# Reading the Interface Between a Minibinder and FliW

The target is the flagellar assembly factor FliW from Nocardioidaceae.

Target sequence: MDIPVIELAHPMPGFPADERFALVRLDDTGVLHGFRSLDSDDLQFVVVPPAPFYPDYAPEIADDVADELGISSDSADDVLVLLVVRAGATLADTTVNLRAPLVVNPATRRASQVILDDVALPLAAPLVA

Starting binder, 73 residues: SNPYAVFERPYFDKETGKYYIVTEDGEKYEFDTEEELIEKGKEIFRKYVSDEEMLRKFVILLKIKIYKSKFNN

Here is the predicted structure of the unmutated complex.
Amino acid sequence: MDIPVIELAHPMPGFPADERFALVRLDDTGVLHGFRSLDSDDLQFVVVPPAPFYPDYAPEIADDVADELGISSDSADDVLVLLVVRAGATLADTTVNLRAPLVVNPATRRASQVILDDVALPLAAPLVA
Amino acid sequence: SNPYAVFERPYFDKETGKYYIVTEDGEKYEFDTEEELIEKGKEIFRKYVSDEEMLRKFVILLKIKIYKSKFNN
């Protein structure tokens, strides 16, 4: 799914000046996406859906986050929960952040990286086991 | 051994305009396109693993590394 302009409700940590991003499909299967800053030329994140990698991952979105993103009962099924990928030196060092997913509402074109309360969720989980 | 570790560094080189795979053994392959890199990677990976789901994840890993290298100075 491609979304040309997404407005962040809160800046991503470390990037306070980047408020607008595009979501760009990077492969034919729709698994791999880029989350690319429209405010900085060189800032981009690679994101993936959890289902192919962590099929039991089902985070609850807090009510205040849902309000900020304009998530309603009518639009909840269309909300994207995406994992931010960190690439290491090798393929085996590739991880995803299960503790802080990127939540995107395509209907409102708003997003936020949400820090979840569950401390058992790792910040750097292997993408492949 | 870990079949995902066989391929240490798939990348794109902006100066040559070419794609590369460096294996764990230090062997280096050069390609004109991303598609050629992916197909070679699949060929080598299949020597170790026949599971189609693992192959699909491997292809995703290759694409992630290539994408990151295109936007990394």

The site on FliW combines strand residues Arg36, Gln44, Val46 and Val85 with loops around Asp27, Phe53, Leu91 and Val128. The binder meets it mainly through its second helix.

All structures and effects here come from computed predictions of the interface, not from measurements. Each variant is built on and compared with the best design so far, called the reference.

## The loops around Asp27 and Phe53

Problem: Would Lys63 to Trp be a step backward for this binder?

Solution: Yes, predicted binding worsens sharply. Lys63, in the second helix, forms a salt bridge with target Asp27, and the variant cannot be placed reliably. A bulky, neutral ring probably suits this acidic loop less than a flexible positive side chain does.

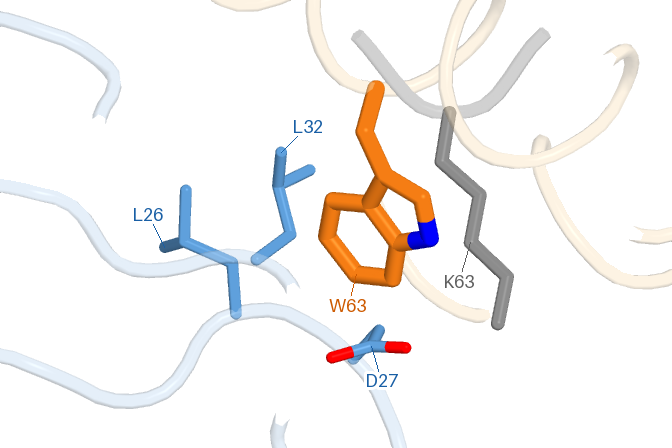
Lys63 to Trp, with the old side chain gray, the new one orange, and target Leu26, Asp27 and Leu32 blue. Here and below, any dashes link polar atoms that lie close in one sampled model; the description keeps to bonds found in a majority of the models.

Problem: Is Pro10 to Ala with Ile60 to Pro harmful or helpful?

Solution: Very harmful, the prediction says, leaving no trustworthy placement. In the reference, Pro10 in the first strand touches target Leu91, and Ile60 rests on target Val31 and Phe53. Proline may disrupt the helix, though the two mutations are not separated.

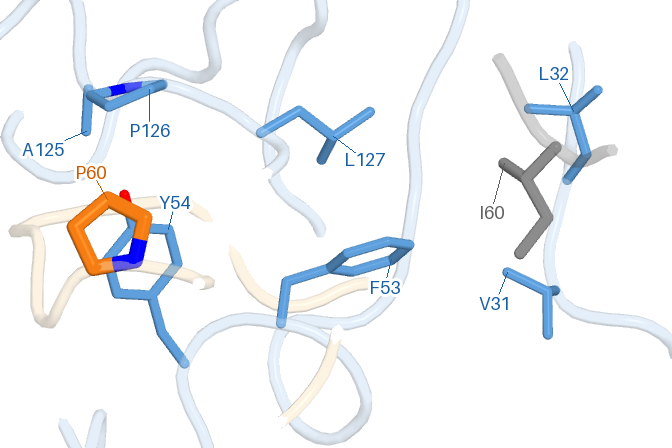
Ile60 to Pro, overlaid on the reference pose, near target Val31, Leu32 and Phe53.

## The loop around Leu91

Problem: Where does the Lys65 to Phe variant stand relative to the reference?

Solution: Far ahead in predicted binding, and it becomes the reference. Lys65 reaches from the helix to touch target Leu91 and hydrogen bond to the Gly88 backbone. Phenylalanine gives up that bond but lies against Ala87, Gly88, Thr90 and Leu91, while binder Tyr4 gains target Ala92. A broad ring seems to cover this loop better than a slender chain.

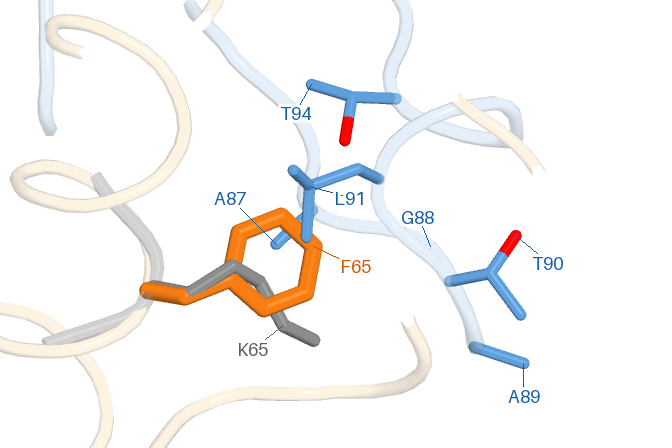
Lys65 to Phe beside target Ala87, Gly88, Thr90 and Leu91.

Problem: Would Phe7 to Val with Pro10 to Ala be a step backward?

Solution: No, a predicted step forward, and both are kept. Val7, in a binder loop, still touches target Leu91, while Ala10 only grazes it. Binder Glu8 gains a backbone-to-backbone hydrogen bond with Leu91, and binder Leu62 replaces Phe58 against that residue, although Tyr4 loses target Ala92. Smaller side chains may let the backbones meet, but neither mutation earns the credit alone.

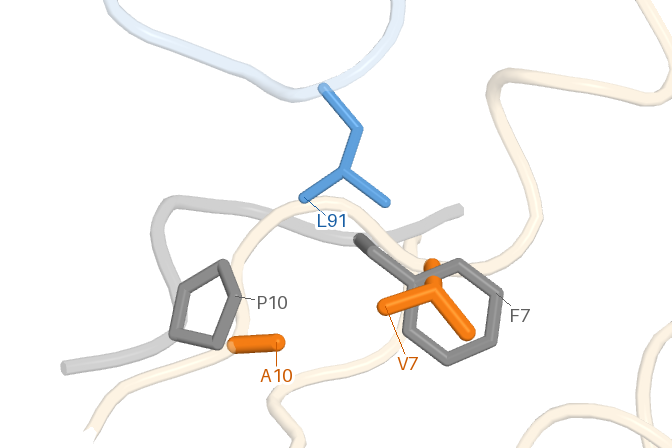
Phe7 to Val and Pro10 to Ala beside target Leu91.

Problem: Is Glu8 to Asp harmful or helpful?

Solution: Neither, by prediction, so Glu8 stays. Both residues touch target Thr90 and hydrogen bond to Leu91, though binder Lys63 loses its packing against target Asp27. A bond between backbones plausibly tolerates a shorter side chain.

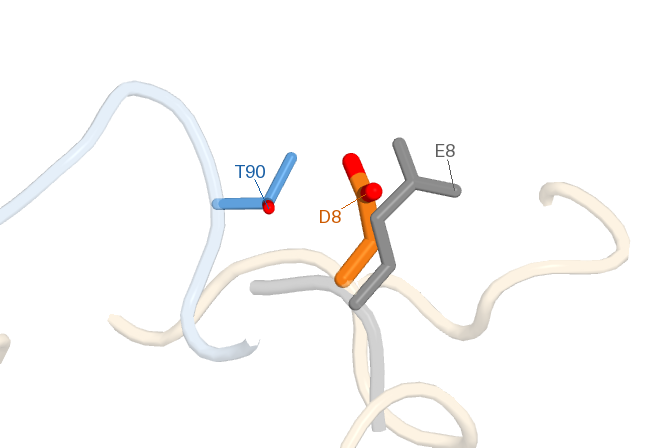
Glu8 to Asp beside target Thr90.

## The helix face and its neighbouring loop

Problem: Where does a variant with Lys57 to Leu and Ile66 to Leu stand?

Solution: Far behind the reference in computed binding. Leu57 still meets target Phe53 and Val128 but loses lysine's hydrogen bond to the Pro52 backbone. Position 66 makes no lasting contact either way. Despite some new contacts, binder Lys63 loses salt bridges to target Asp27 and Asp28, and binder Tyr67 its hydrogen bond to target Arg36. These polar losses may explain the drop.

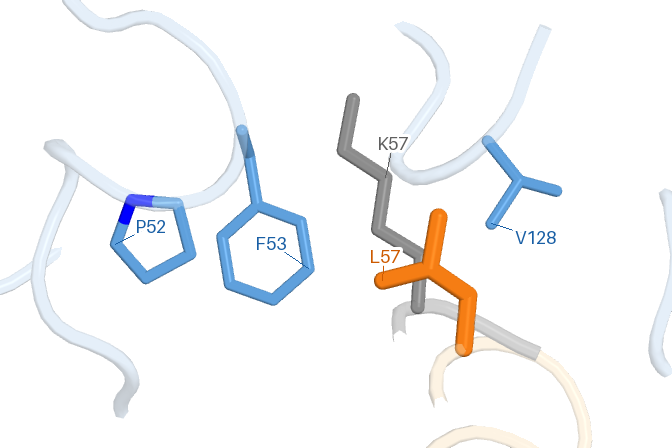
Lys57 to Leu beside target Pro52, Phe53 and Val128.

Problem: Would Tyr4 to Trp, Ile64 to Leu and Phe65 to Tyr together be a step backward?

Solution: No, modelled binding improves, and this becomes the reference. Tyr65 keeps a ring against target Ala87, Thr90 and Leu91, adding hydrogen bonds to Thr94 and the backbones of Gly88 and Thr90. Leu64 adds target Val46 to Leu32 and Val85, and Trp4 reaches target Ala129 as well as Val128. Together these gains apparently outweigh the losses, which include Lys63's salt bridge to target Asp27.

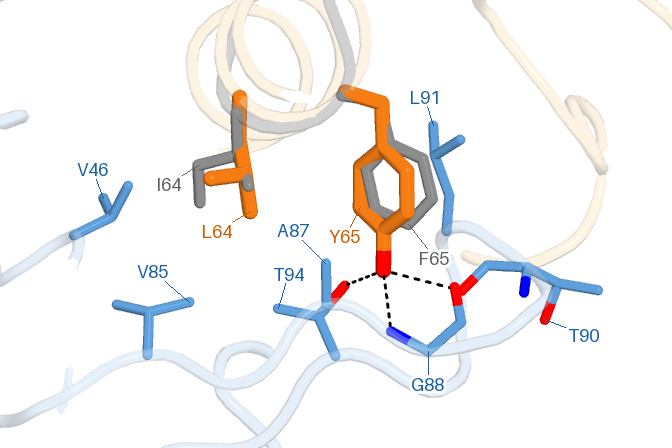
Phe65 to Tyr and Ile64 to Leu among target Val46, Val85, Gly88, Thr90 and Thr94.

Problem: Is combining Trp4 to Leu, Val7 to Phe and Tyr65 to Lys harmful or helpful?

Solution: Severely harmful in the prediction. The replaced residues touch target Val128, Ala129 and the Leu91 loop. Without a dependable model of the new complex, the loss cannot be traced to particular contacts.

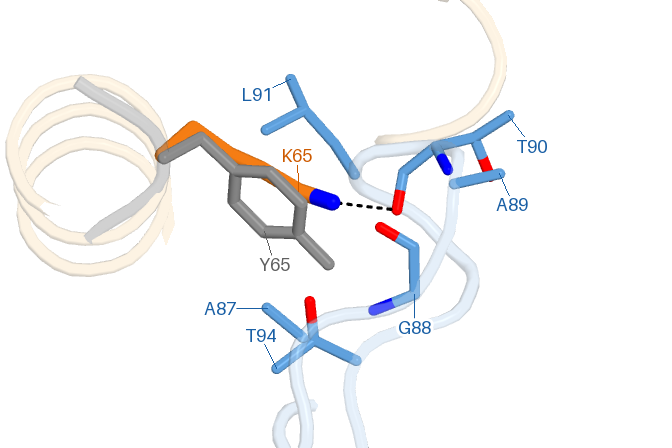
Tyr65 to Lys beside target Gly88, Thr90, Leu91 and Thr94.

Problem: Where does Tyr65 to Lys alone leave the binder?

Solution: Behind the reference in predicted binding. Lysine retains contact with target Leu91 and a bond to Gly88, but loses Ala87, Thr90 and Thr94. The drop is smaller than the preceding one, suggesting that the mutations at positions 4 and 7, singly or together, add harm there.

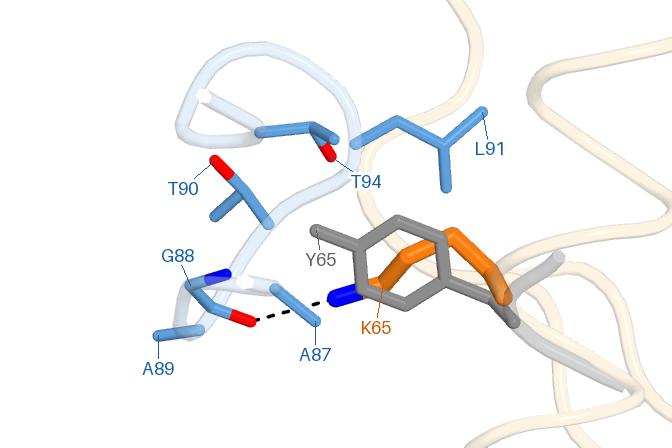
Tyr65 to Lys near target Ala87, Gly88, Leu91 and Thr94.

Problem: Would Ala5 to Glu, Ile60 to Glu and Leu62 to Trp set the binder back?

Solution: Yes, computed binding falls steeply, and no convincing pose emerges. Ala5 and Leu62 only brush the target, whereas Ile60 sits against target Val31, Leu32 and Phe53. A charge in that hydrophobic patch is a likely, though unproven, cause.

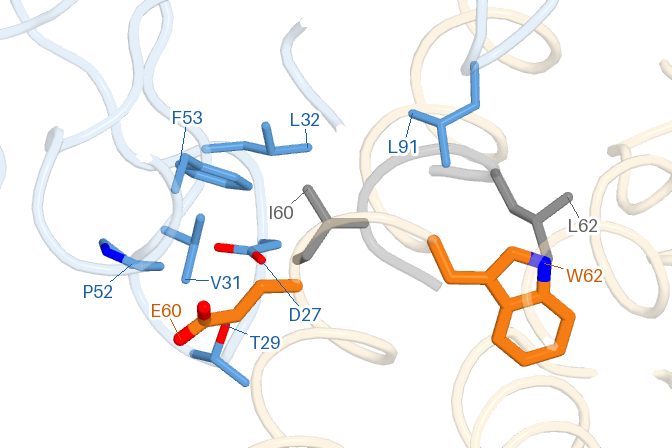
Ile60 to Glu and Leu62 to Trp with target Val31, Leu32, Phe53 and Leu91.

Problem: Are Ala5 to Asp, Glu8 to Asp and Tyr65 to Ile jointly harmful or helpful?

Solution: Very harmful, as modelled. Position 5 stays marginal, and Asp8 keeps its backbone bond but leaves target Thr90. Ile65 touches only target Leu91, probably because a short, branched side chain cannot span the loop or replace tyrosine's hydrogen bonds.

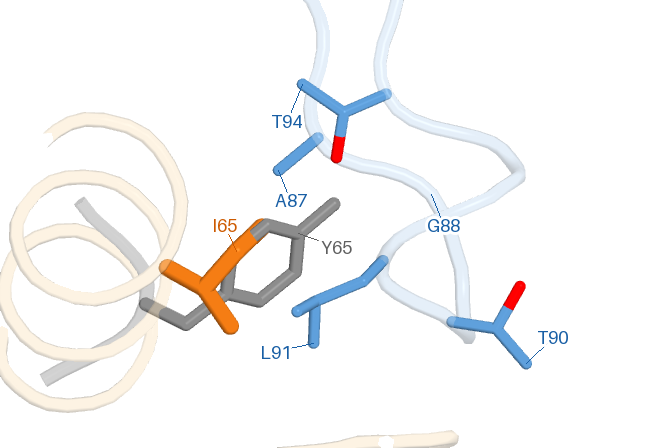
Tyr65 to Ile beside target Ala87, Thr90, Leu91 and Thr94.

Problem: Where does Arg9 to His with Tyr65 to Glu stand?

Solution: Behind the reference, by prediction. His9, in the first strand, gains target Thr90 where arginine hardly meets the loop. Glu65 keeps only target Leu91, which binder Val7 and Phe58 no longer touch. The new contact seems too little to compensate.

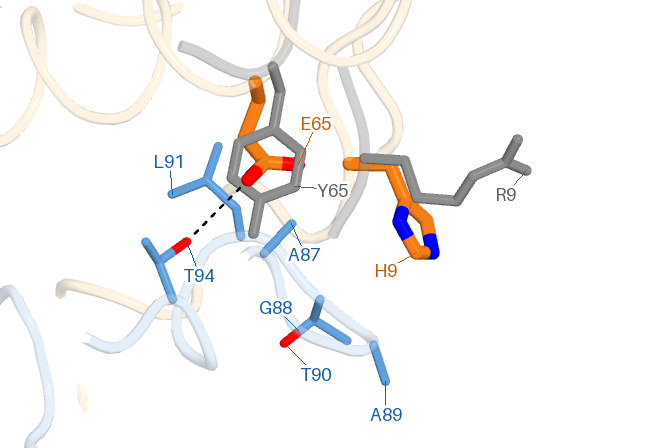
Tyr65 to Glu and Arg9 to His around target Ala89, Thr90 and Leu91.

Problem: Would Ala5 to Gly with Tyr65 to Met be a step backward?

Solution: Yes, a large one in expected binding. Position 5 still just skims target Ala92, and Met65 retains only Leu91 of tyrosine's partners. Hydrophobicity alone appears insufficient here, although glycine may also loosen the binder's loop.

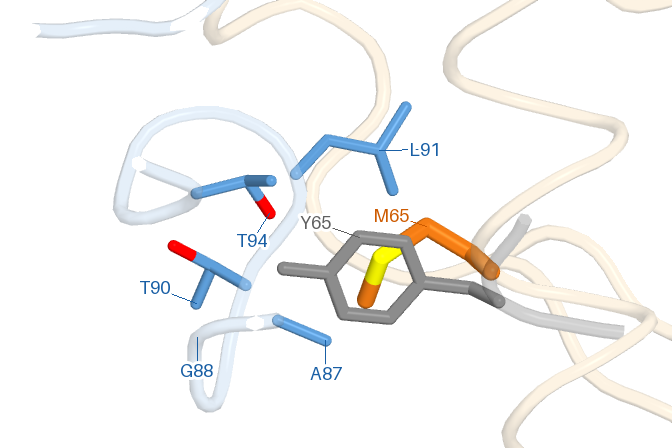
Tyr65 to Met beside target Gly88, Thr90, Leu91 and Thr94.

## The target's strands and tail

Problem: Is Lys68 to Asp harmful or helpful?

Solution: Neither, in the computed result, so the reference stands. Lys68, late in the helix, leans on target Ala87, which aspartate scarcely reaches. With no salt bridge at stake, reversing the charge seems to matter little.

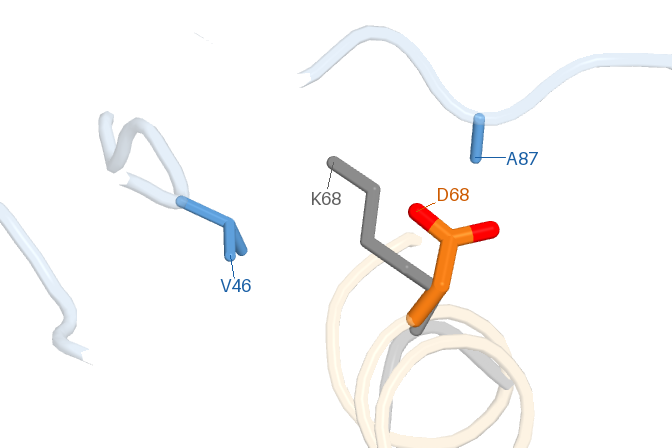
Lys68 to Asp beside target Val46 and Ala87.

Problem: Where do Phe58 to Tyr, Leu64 to Met and Phe71 to Gln place the binder?

Solution: Behind the reference in modelled binding. Met64 keeps leucine's partners and adds target Thr94, but Tyr58 nearly loses target Leu91, and Gln71 nearly loses target Gln44. Thinner packing at those two helix positions may be responsible.

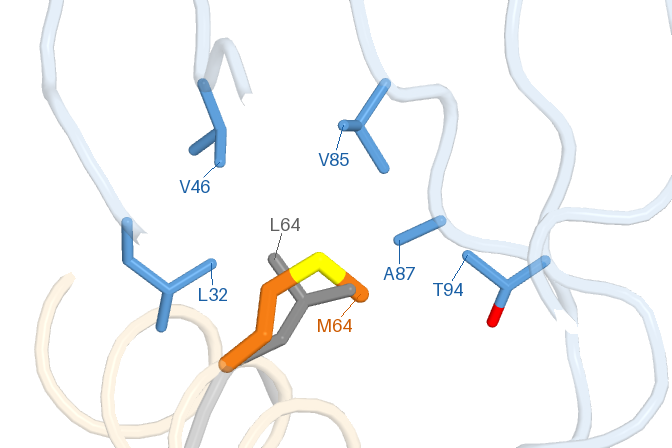
Leu64 to Met among target Leu32, Val46, Val85 and Thr94.

Problem: Would Trp4 to Val be a step backward?

Solution: No, the prediction is more like standing still, and Trp4 stays. Valine keeps target Val128 and trades Ala129 for Ala92, while binder Asn2 gains a hydrogen bond to the Val128 backbone. These gains may offset some lost helix contacts with target Val46 and Val85.

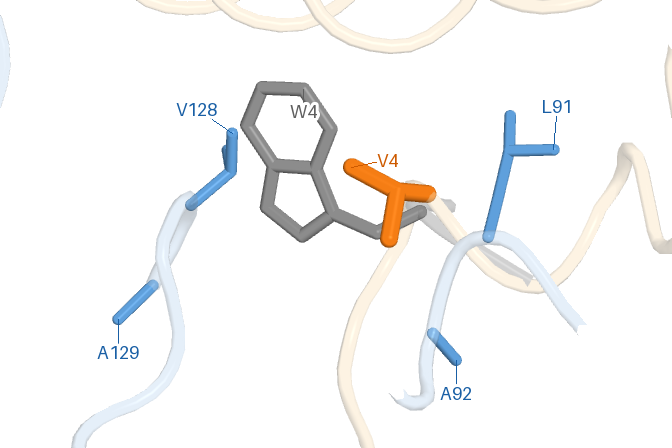
Trp4 to Val near target Ala92, Val128 and Ala129.

Problem: Is Lys68 to Phe harmful or helpful?

Solution: Neither, as computed, and the reference is unchanged. The ring keeps target Ala87 and adds Val46, and binder Tyr65 gains packing against target Thr94. The contacts do not explain why no benefit follows.

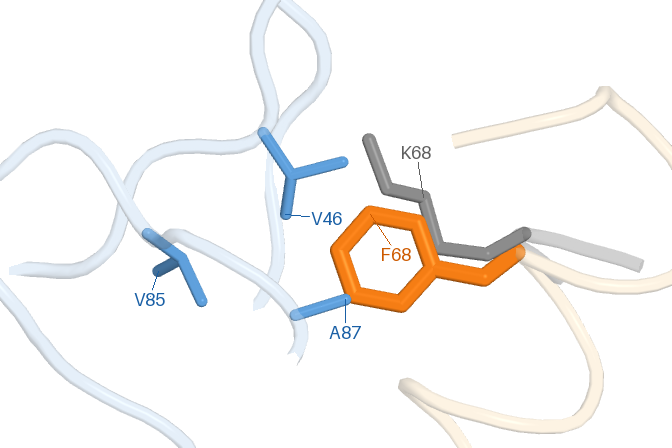
Lys68 to Phe beside target Val46, Val85 and Ala87.

## The whole interface

The best design carries Tyr4 to Trp, Phe7 to Val, Pro10 to Ala, Ile64 to Leu and Lys65 to Tyr. Its interface is modelled with confidence, and its predicted binding is far better than the starting binder's.

Final sequence: SNPWAVVERAYFDKETGKYYIVTEDGEKYEFDTEEELIEKGKEIFRKYVSDEEMLRKFVILLKLYIYKSKFNN

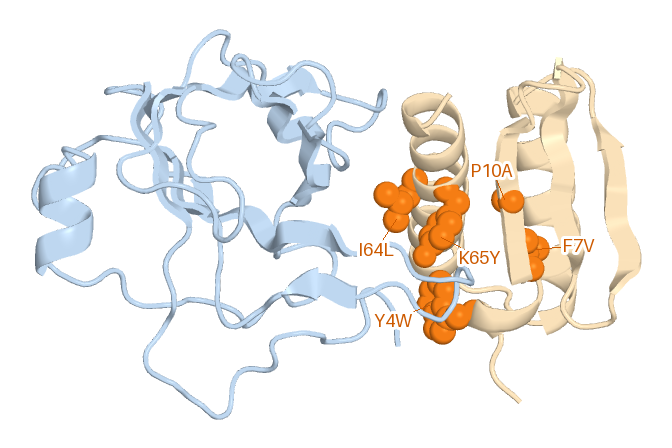
The final complex, with the target pale blue, the binder pale orange and side chains that differ from the start as orange spheres.

What does FliW want from a binder? Most clearly, the predictions favor an aromatic ring at binder position 65, against the target's Leu91 loop, where tyrosine also supplies hydrogen bonds. They favor the small pair Val7 and Ala10, beside a backbone bond from position 8. Along the helix, the favored design sets hydrophobic Phe58, Ile60, Leu61 and Leu64 against nonpolar target residues, with Lys57, Lys63 and Tyr67 making polar links and Phe71 covering target Gln44. Positions 4 and 68 appear more permissive.

The predictions disfavor tryptophan at 63 and lysine at 65. On the less direct evidence of combined mutations, they also disfavor other nonaromatic residues at 65, leucine at 57, and proline or glutamate at 60.